The target is a DUF2383 domain-containing protein from Alteromonadaceae: MSNDVKQVNKVTDVIAVLRAGADFYEESISEAEHESVKQIFAKMMFEKKAAVEALQPFAIAEQGKKETGESIAVNVRNMYTKLAGMLSFDKEHTYVSQLEEVEDKTLEVIDEALEEDQPEVCARALNEIRSTMQACHDQMKALQELTA

The starting antibody Fv, numbered sequentially along each chain, is: VH: DVQLQESGPSLVKPSQTLSLTCSVTGDSISLAKWSWIRKFPGNRLEYMGYVLTEDLTKYNPSLKSRISITRDTSKNQYYLDLNSVTTEDTATYYCANLRNGYWGQGTLVTVSA VL: DIVLTQSPATLSVTPGNSVSLSCRASQSVKMSLHWYQQKSHESPRLLIKYALLRESGIPSRFSGSGSGTDFTLSINSVETEDFGMYFCQQDKEETLTFGGGTKLEIK

Backbone model:
Amino acid sequence: MSNDVKQVNKVTDVIAVLRAGADFYEESISEAEHESVKQIFAKMMFEKKAAVEALQPFAIAEQGKKETGESIAVNVRNMYTKLAGMLSFDKEHTYVSQLEEVEDKTLEVIDEALEEDQPEVCARALNEIRSTMQACHDQMKALQELTA
Amino acid sequence: DVQLQESGPSLVKPSQTLSLTCSVTGDSISLAKWSWIRKFPGNRLEYMGYVLTEDLTKYNPSLKSRISITRDTSKNQYYLDLNSVTTEDTATYYCANLRNGYWGQGTLVTVSA
Amino acid sequence: DIVLTQSPATLSVTPGNSVSLSCRASQSVKMSLHWYQQKSHESPRLLIKYALLRESGIPSRFSGSGSGTDFTLSINSVETEDFGMYFCQQDKEETLTFGGGTKLEIK
Repeated sequence: MSNDVKQVNKVTDVIAVLRAGADFYEESISEAEHESVKQIFAKMMFEKKAAVEALQPFAIAEQGKKETGESIAVNVRNMYTKLAGMLSFDKEHTYVSQLEEVEDKTLEVIDEALEEDQPEVCARALNEIRSTMQACHDQMKALQELTA
Repeated sequence: DVQLQESGPSLVKPSQTLSLTCSVTGDSISLAKWSWIRKFPGNRLEYMGYVLTEDLTKYNPSLKSRISITRDTSKNQYYLDLNSVTTEDTATYYCANLRNGYWGQGTLVTVSA
Repeated sequence: DIVLTQSPATLSVTPGNSVSLSCRASQSVKMSLHWYQQKSHESPRLLIKYALLRESGIPSRFSGSGSGTDFTLSINSVETEDFGMYFCQQDKEETLTFGGGTKLEIK
């Protein structure tokens, strides 16, 4: 078969989760009470935007164009968080808790992409991003515990 | 340690092509947007464009018909070509990776007869 | 194109005093606004990204605030090494733009 080379797969799903997560963090900054929490949200937003930029070449390899879509699951969680925050005694902790769940989802989607037989360059990029997103997850987990 | 260094002519005649090279050390140029920015006399900064891959470039619309940004990953370099220059293209030219805040030291290019 | 208007054009300050620099966008850039310092004969130095996130190695006397269209860079207790040009930059859209700059000079 003329098509034995490994194909990029599921990178568009990773980008969609990262894009939705970045938007969620951006919208959450104004809902945070403490300056230190706003700084953490901005850092998470930055790391996700950087990861999206690094992955777009692989989205083009996968689907012929950049990925500009967003994860439905993350966007639904974003909408839920806005409603739950309006009703909460501790709005900041509500946002932190929901964003920590977004970090869990982000790692899950990256791991699903890493289970694919990716070209070596793509697998390396996904592993580097996975490492950064693990650090993001750990920071948000610690913040969740601090704000409980 | 990532370093960027511009190289090329400091004097170009009107109507010629201005060609600059950015040499990057300390990291691979793949996987990122590598940009050119210029600073005119009077301290005005203008974003010129970026290259990400051979098929993924973006140019400032004001320069679109005259500009080309290319790369050579084997040399870890990327390039600016600006055609049909005039004295209004006299500026300090910077290569940069804006997301990470990496800038070259800049090179003054004067366009004069 | 998104126009960024910085004010004032020039700001004279005695070291030790605090200052605020303004950047206004012609349309919302949300949080996609960044601040640079450029001293004479140097390349631009990234200070603040995404309106409020201080870059590594930047002194804590620098802080950013704002979102949407109105942004502020604050410098508490200006030091002599802080004099120079300050630019805001947006990347909300692919055609990135810079503000016209504010010159911070010794009074």

All structures and binding outcomes here are computed predictions, not measurements.

## Round 1: CDR-H1, CDR-H2 and CDR-L2

Heavy-chain p.Leu31Ser/p.Thr53Ser comes with light-chain p.Tyr50Trp/p.Leu52Phe. The heavy-chain residues rest on target Phe58 and Pro57, respectively. Light-chain Tyr50 covers target Met45, Phe46 and Lys49, while light-chain Leu52 meets target Gln39 and Ala42.

Were the binder to take these on, the predicted result would be a large loss of binding. No reliable complex emerges, so the starting design stays. Shrinking contacts on one side while crowding the other may spoil the fit.

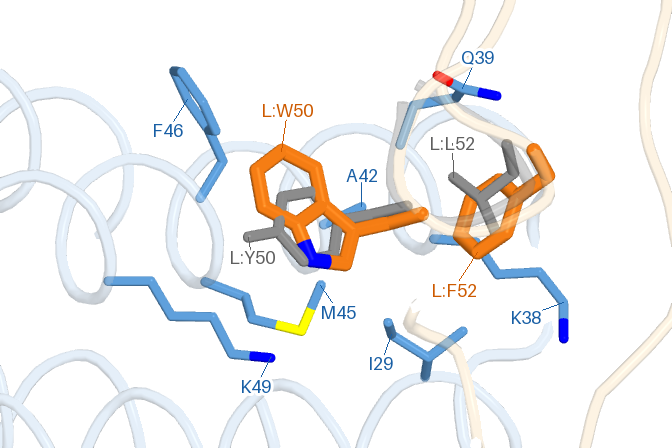
Light-chain p.Tyr50Trp/p.Leu52Phe near target Gln39, Ala42, Met45 and Phe46, with old side chains gray, new ones orange and target residues blue. Dashes in these pictures mark polar contacts in a single prediction; some don't hold up in repeat predictions, and the text doesn't count them.

## Round 2: CDR-H3

Heavy-chain p.Arg99Glu replaces an arginine that lies along target Phe46, Lys49 and Ala50 and forms a salt bridge with target Glu53.

Predicted binding drops, and the mutation is discarded. The glutamate loses that packing and sits near target Glu53, where like charges probably repel.

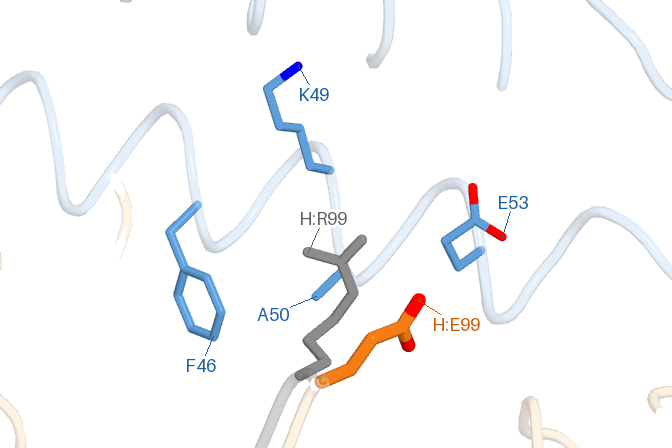
Heavy-chain p.Arg99Glu with target Phe46, Lys49, Ala50 and Glu53.

## Round 3: CDR-L1

Light-chain p.Ser32Gln lengthens a residue that only grazes target Glu26.

This one impairs modelled binding and is set aside. The glutamine brushes target Lys49 instead, and such faint contacts do not explain the loss.

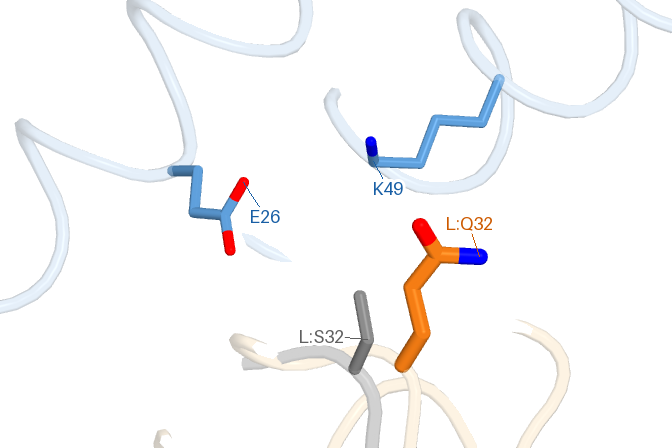
Light-chain p.Ser32Gln with target Glu26 and Lys49.

## Round 4: Heavy-chain position 50

Heavy-chain p.Tyr50Glu puts an acid in CDR-H2, where the tyrosine just reaches target Lys66.

With this mutation, the expected result is essentially no change in binding, and the starting design stays. The glutamate finds no lasting partner. Light-chain Glu94 loses its salt bridge to target Lys66 while heavy-chain Leu56 gains target Gln56, changes that may offset each other.

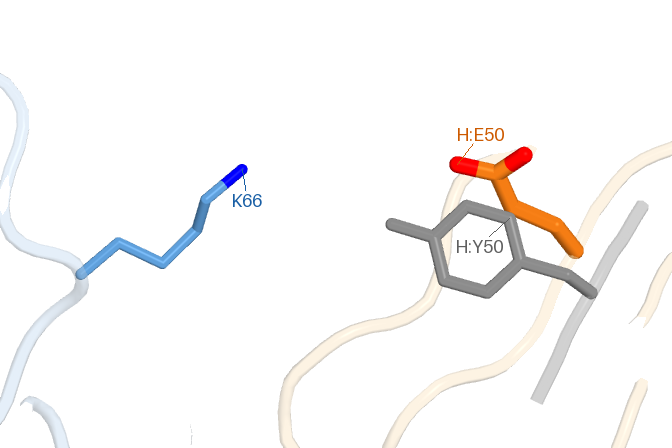
Heavy-chain p.Tyr50Glu with target Lys66.

## Round 5: The heavy-chain loops and CDR-L2

Heavy-chain p.Lys33Leu/p.Leu52Pro/p.Arg99Lys accompanies light-chain p.Tyr50Gln. Heavy-chain Lys33 and Arg99 both pair with target Glu53, heavy-chain Leu52 rests on target Pro57, and light-chain Tyr50 covers target Met45, Phe46 and Lys49.

Computed binding falls sharply, and none is kept. The light-chain glutamine still meets target Met45 and Phe46 and hydrogen-bonds to target Lys49. The heavy chain, however, loses its salt bridges to target Glu53, its Leu52 contact, and the packing of Leu31 on target Phe58. That broad loosening is the likely cause.

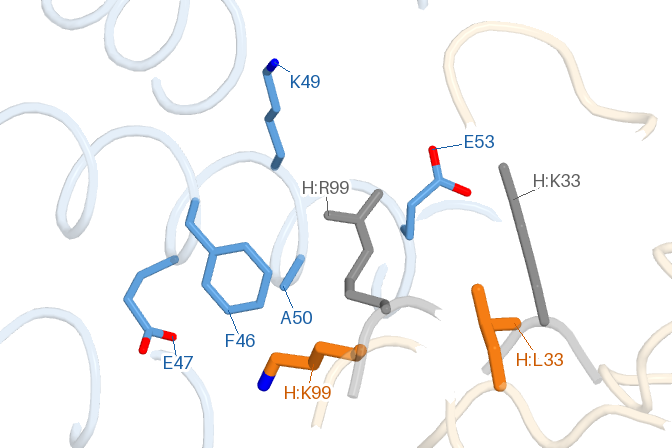
Heavy-chain p.Lys33Leu/p.Arg99Lys with target Phe46, Lys49, Ala50 and Glu53.

## Round 6: CDR-L1

Light-chain p.Met31Tyr changes a residue that lies against target Glu26, Ile29 and Met45, with a backbone hydrogen bond to that glutamate.

The mutation improves predicted binding and becomes the running best. Tyrosine keeps the bond and the packing on target Glu26 and Ile29, though not Met45. Heavy-chain Lys33 meanwhile trades its salt bridge with target Glu53 for a backbone hydrogen bond. A rigid ring may sit better on this helix than flexible methionine, but the contacts show no obvious gain.

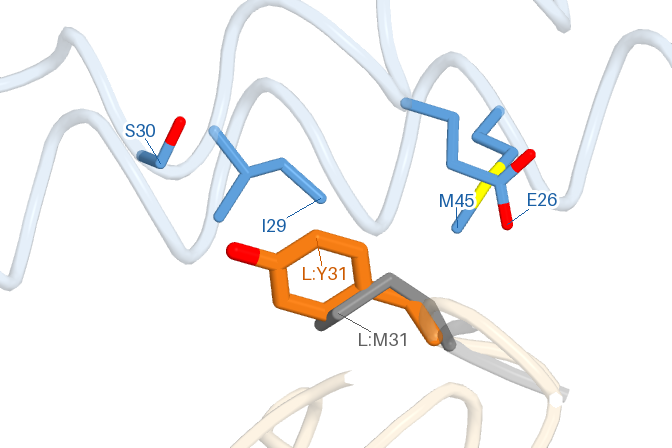
Light-chain p.Met31Tyr with target Glu26, Ile29, Ser30 and Met45.

## Round 7: CDR-H1, CDR-H3 and CDR-L2

Heavy-chain p.Lys33Tyr/p.Arg99Ile joins light-chain p.Leu53Gln/p.Arg54His. Both heavy-chain residues engage target Glu53. Light-chain Leu53 lies on target Ala42 and Lys43, and light-chain Arg54 skims target Gln39.

Were these adopted, modelled binding would be far weaker, so the running best stands. There is no trustworthy pose to inspect. Removing the positive charges beside target Glu53 while making a packing leucine polar may be too much at once.

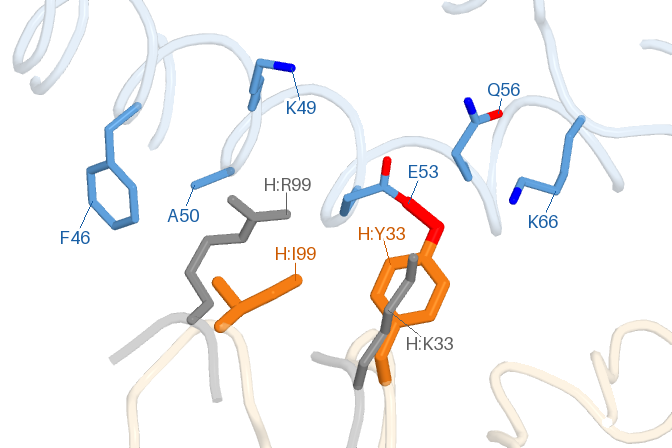
Heavy-chain p.Lys33Tyr/p.Arg99Ile with target Phe46, Lys49, Ala50 and Glu53.

## Round 8: CDR-H3

Heavy-chain p.Arg99Gln puts a neutral amide in place of the arginine spanning target Phe46, Lys49, Ala50 and Glu53.

Expected binding declines, and the arginine stays. Glutamine retains only target Ala50, although heavy-chain Lys33 resumes its salt bridge with target Glu53. In this setting, the arginine's reach and charge both seem useful.

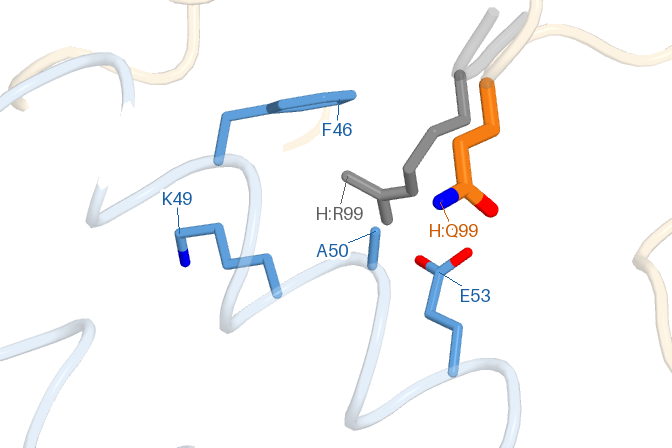
Heavy-chain p.Arg99Gln with target Phe46, Lys49, Ala50 and Glu53.

## Round 9: CDR-H3

Heavy-chain p.Arg99Tyr offers a ring to the same surface, from target Phe46 to Glu53.

It weakens computed binding and is not carried forward. The tyrosine never settles on the target, and light-chain Leu52 loses its packing on target Lys38 and Gln39. Bulk alone apparently cannot replace the arginine.

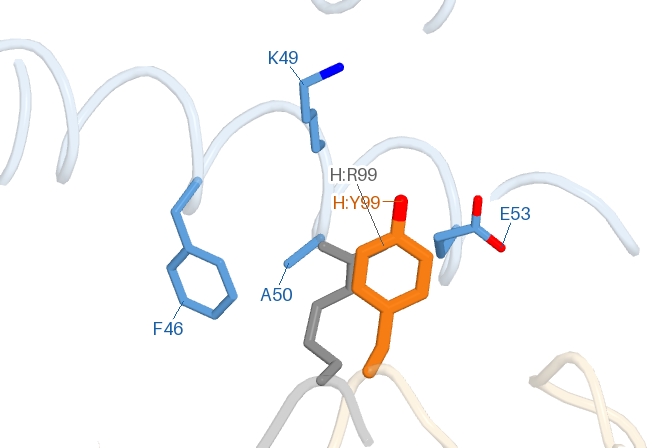
Heavy-chain p.Arg99Tyr with target Phe46, Lys49, Ala50 and Glu53.

## Round 10: CDR-H3 and CDR-L1

Heavy-chain p.Arg99Glu is paired with light-chain p.Tyr31Trp. The arginine pairs with target Glu53, and the tyrosine lies on target Glu26 and Ile29.

Taking on both would bring a large predicted loss of binding, so neither is kept. Tryptophan packs on target Glu26, Ile29 and Met45 and hydrogen-bonds to the Glu26 backbone, while the new glutamate hardly reaches target Glu53. Given round 2, the glutamate probably contributes to the loss; the tryptophan's share is unknown.

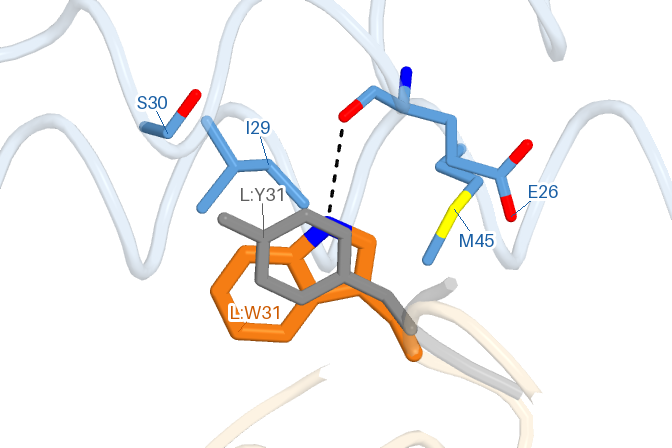
Light-chain p.Tyr31Trp with target Glu26, Ile29, Ser30 and Met45.

## Round 11: CDR-H2, CDR-L1 and CDR-L2

Heavy-chain p.Leu52Ile comes with light-chain p.Val29His/p.Lys30Ile/p.Tyr50Arg. The leucine rests on target Pro57, the valine grazes target Glu26, the lysine packs against that glutamate, and the tyrosine covers target Met45, Phe46 and Lys49.

Modelled binding drops steeply, and the set is discarded. No dependable complex forms. An arginine on that largely nonpolar patch, close to target Lys49, is a plausible culprit, though it is not tested alone.

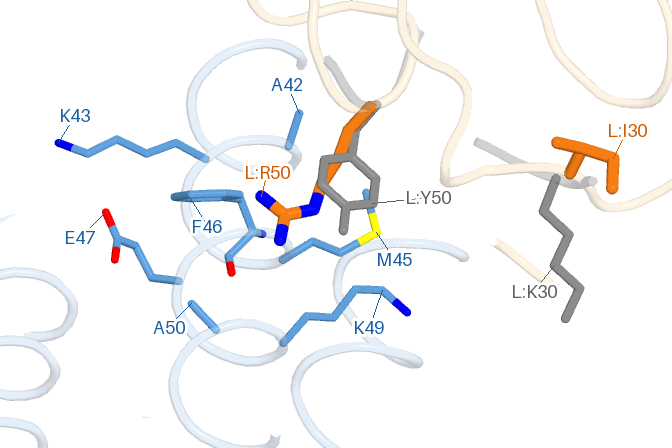
Light-chain p.Lys30Ile/p.Tyr50Arg, laid onto the earlier design's pose, with target Met45, Phe46 and Lys49.

## Round 12: CDR-H1 and CDR-H2

Heavy-chain p.Lys33Tyr/p.Leu56Tyr replaces the lysine against target Glu53 and the leucine against target Gln56 and Ile60.

The pair strengthens predicted binding and becomes the running best. Heavy-chain Tyr33 packs on target Glu53, and heavy-chain Tyr56 on target Ile60 and Lys66, although light-chain Leu52 loses its packing. Rings may suit the aliphatic stretches of these target side chains, but neither mutation can be credited separately. Evidently heavy-chain Tyr33, also present in round 7, can be accommodated.

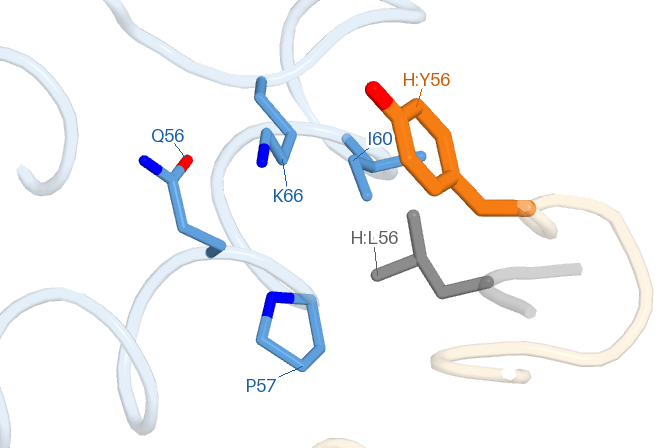
Heavy-chain p.Leu56Tyr with target Gln56, Pro57, Ile60 and Lys66.

## Round 13: CDR-H2

Heavy-chain p.Thr53Met/p.Tyr56His changes the threonine on target Pro57 and the tyrosine on target Ile60 and Lys66.

With these in place, expected binding would be about the same, and the running best stands. Methionine keeps target Pro57, and histidine keeps target Ile60 but not Lys66. Preserving the nonpolar contacts may be enough here.

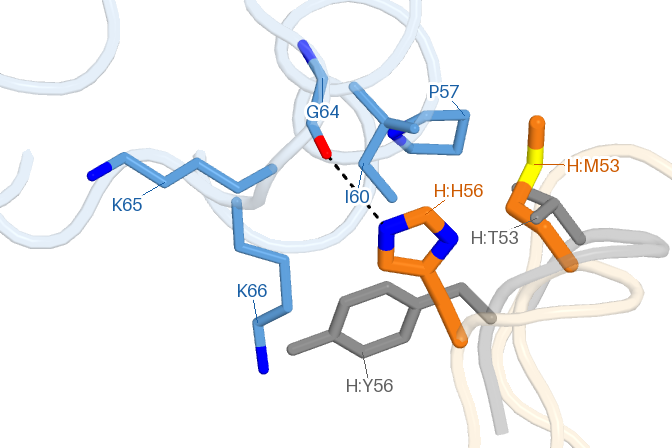
Heavy-chain p.Thr53Met/p.Tyr56His with target Pro57, Ile60 and Lys66.

## Round 14: CDR-H1, CDR-H3 and CDR-L3

Heavy-chain p.Ser30Ala/p.Arg99Gln accompanies light-chain p.Asp91Ser/p.Thr95Leu. The serine grazes target Pro57, and the arginine meets target Phe46 and Ala50 and pairs with target Glu53. Neither light-chain residue has a persistent target contact.

Computed binding rises, and all are carried forward. None of the new side chains holds the target, but heavy-chain Tyr33 gains a hydrogen bond to target Glu53, light-chain Tyr31 reaches target Met45, and light-chain Leu52 recovers target Ala42. The benefit is probably indirect and cannot be assigned to one mutation. Since the same glutamine hurt in round 8, the arginine's value seems to depend on its surroundings.

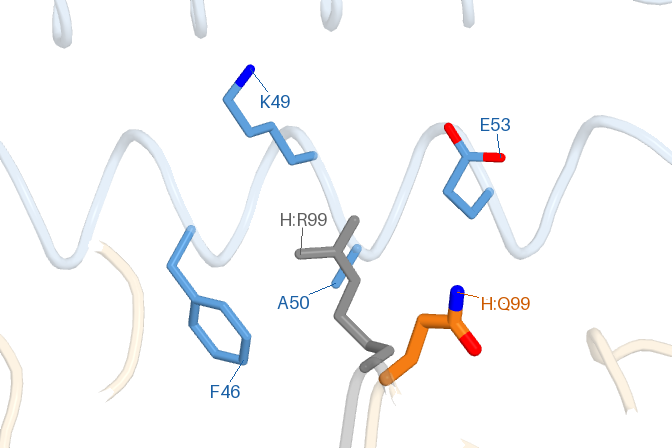
Heavy-chain p.Arg99Gln with target Phe46, Lys49, Ala50 and Glu53.

## What the predictions favor

The overall best carries heavy-chain p.Ser30Ala/p.Lys33Tyr/p.Leu56Tyr/p.Arg99Gln and light-chain p.Met31Tyr/p.Asp91Ser/p.Thr95Leu. It has a confidently modelled interface and far better predicted binding than the start: VH: DVQLQESGPSLVKPSQTLSLTCSVTGDSIALAYWSWIRKFPGNRLEYMGYVLTEDYTKYNPSLKSRISITRDTSKNQYYLDLNSVTTEDTATYYCANLQNGYWGQGTLVTVSA VL: DIVLTQSPATLSVTPGNSVSLSCRASQSVKYSLHWYQQKSHESPRLLIKYALLRESGIPSRFSGSGSGTDFTLSINSVETEDFGMYFCQQSKEELLTFGGGTKLEIK

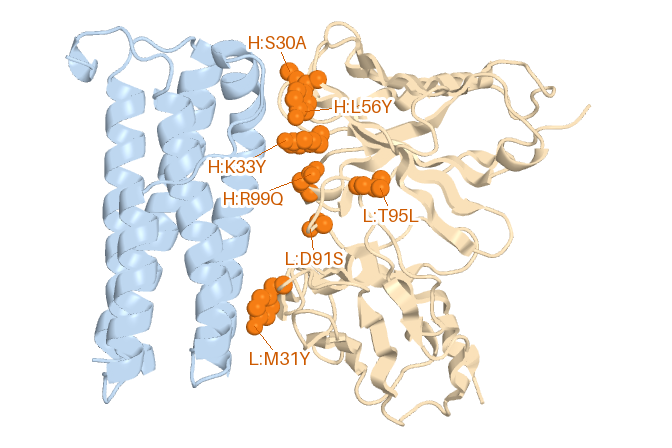
The whole final complex, with the target pale blue, the binder pale orange and side chains that differ from the start as orange spheres.

The predictions favor aromatic and aliphatic side chains laid along the target's helices. On the light chain, that means Tyr31 against target Glu26, Ile29 and Met45, Tyr50 over target Met45, Phe46 and Lys49, and Leu52 and Leu53 around target Ala42. Light-chain Lys30 and Lys49 add packing on target Glu26 and Phe46, respectively, and light-chain Glu94 pairs with target Lys66.

On the heavy chain, Leu31, Leu52 and Thr53 cover target Pro57, with the first also reaching target Phe58. A ring at heavy-chain position 56 suits target Ile60. Target Glu53 appears to want a partner, either a positive charge or a hydrogen-bonding ring such as heavy-chain Tyr33.

The predictions disfavor an acid at heavy-chain position 99, removing that arginine without supporting changes, and glutamine at light-chain position 32. Light-chain Tyr50 is best left alone: every variant replacing it fares far worse, although each also carries other mutations.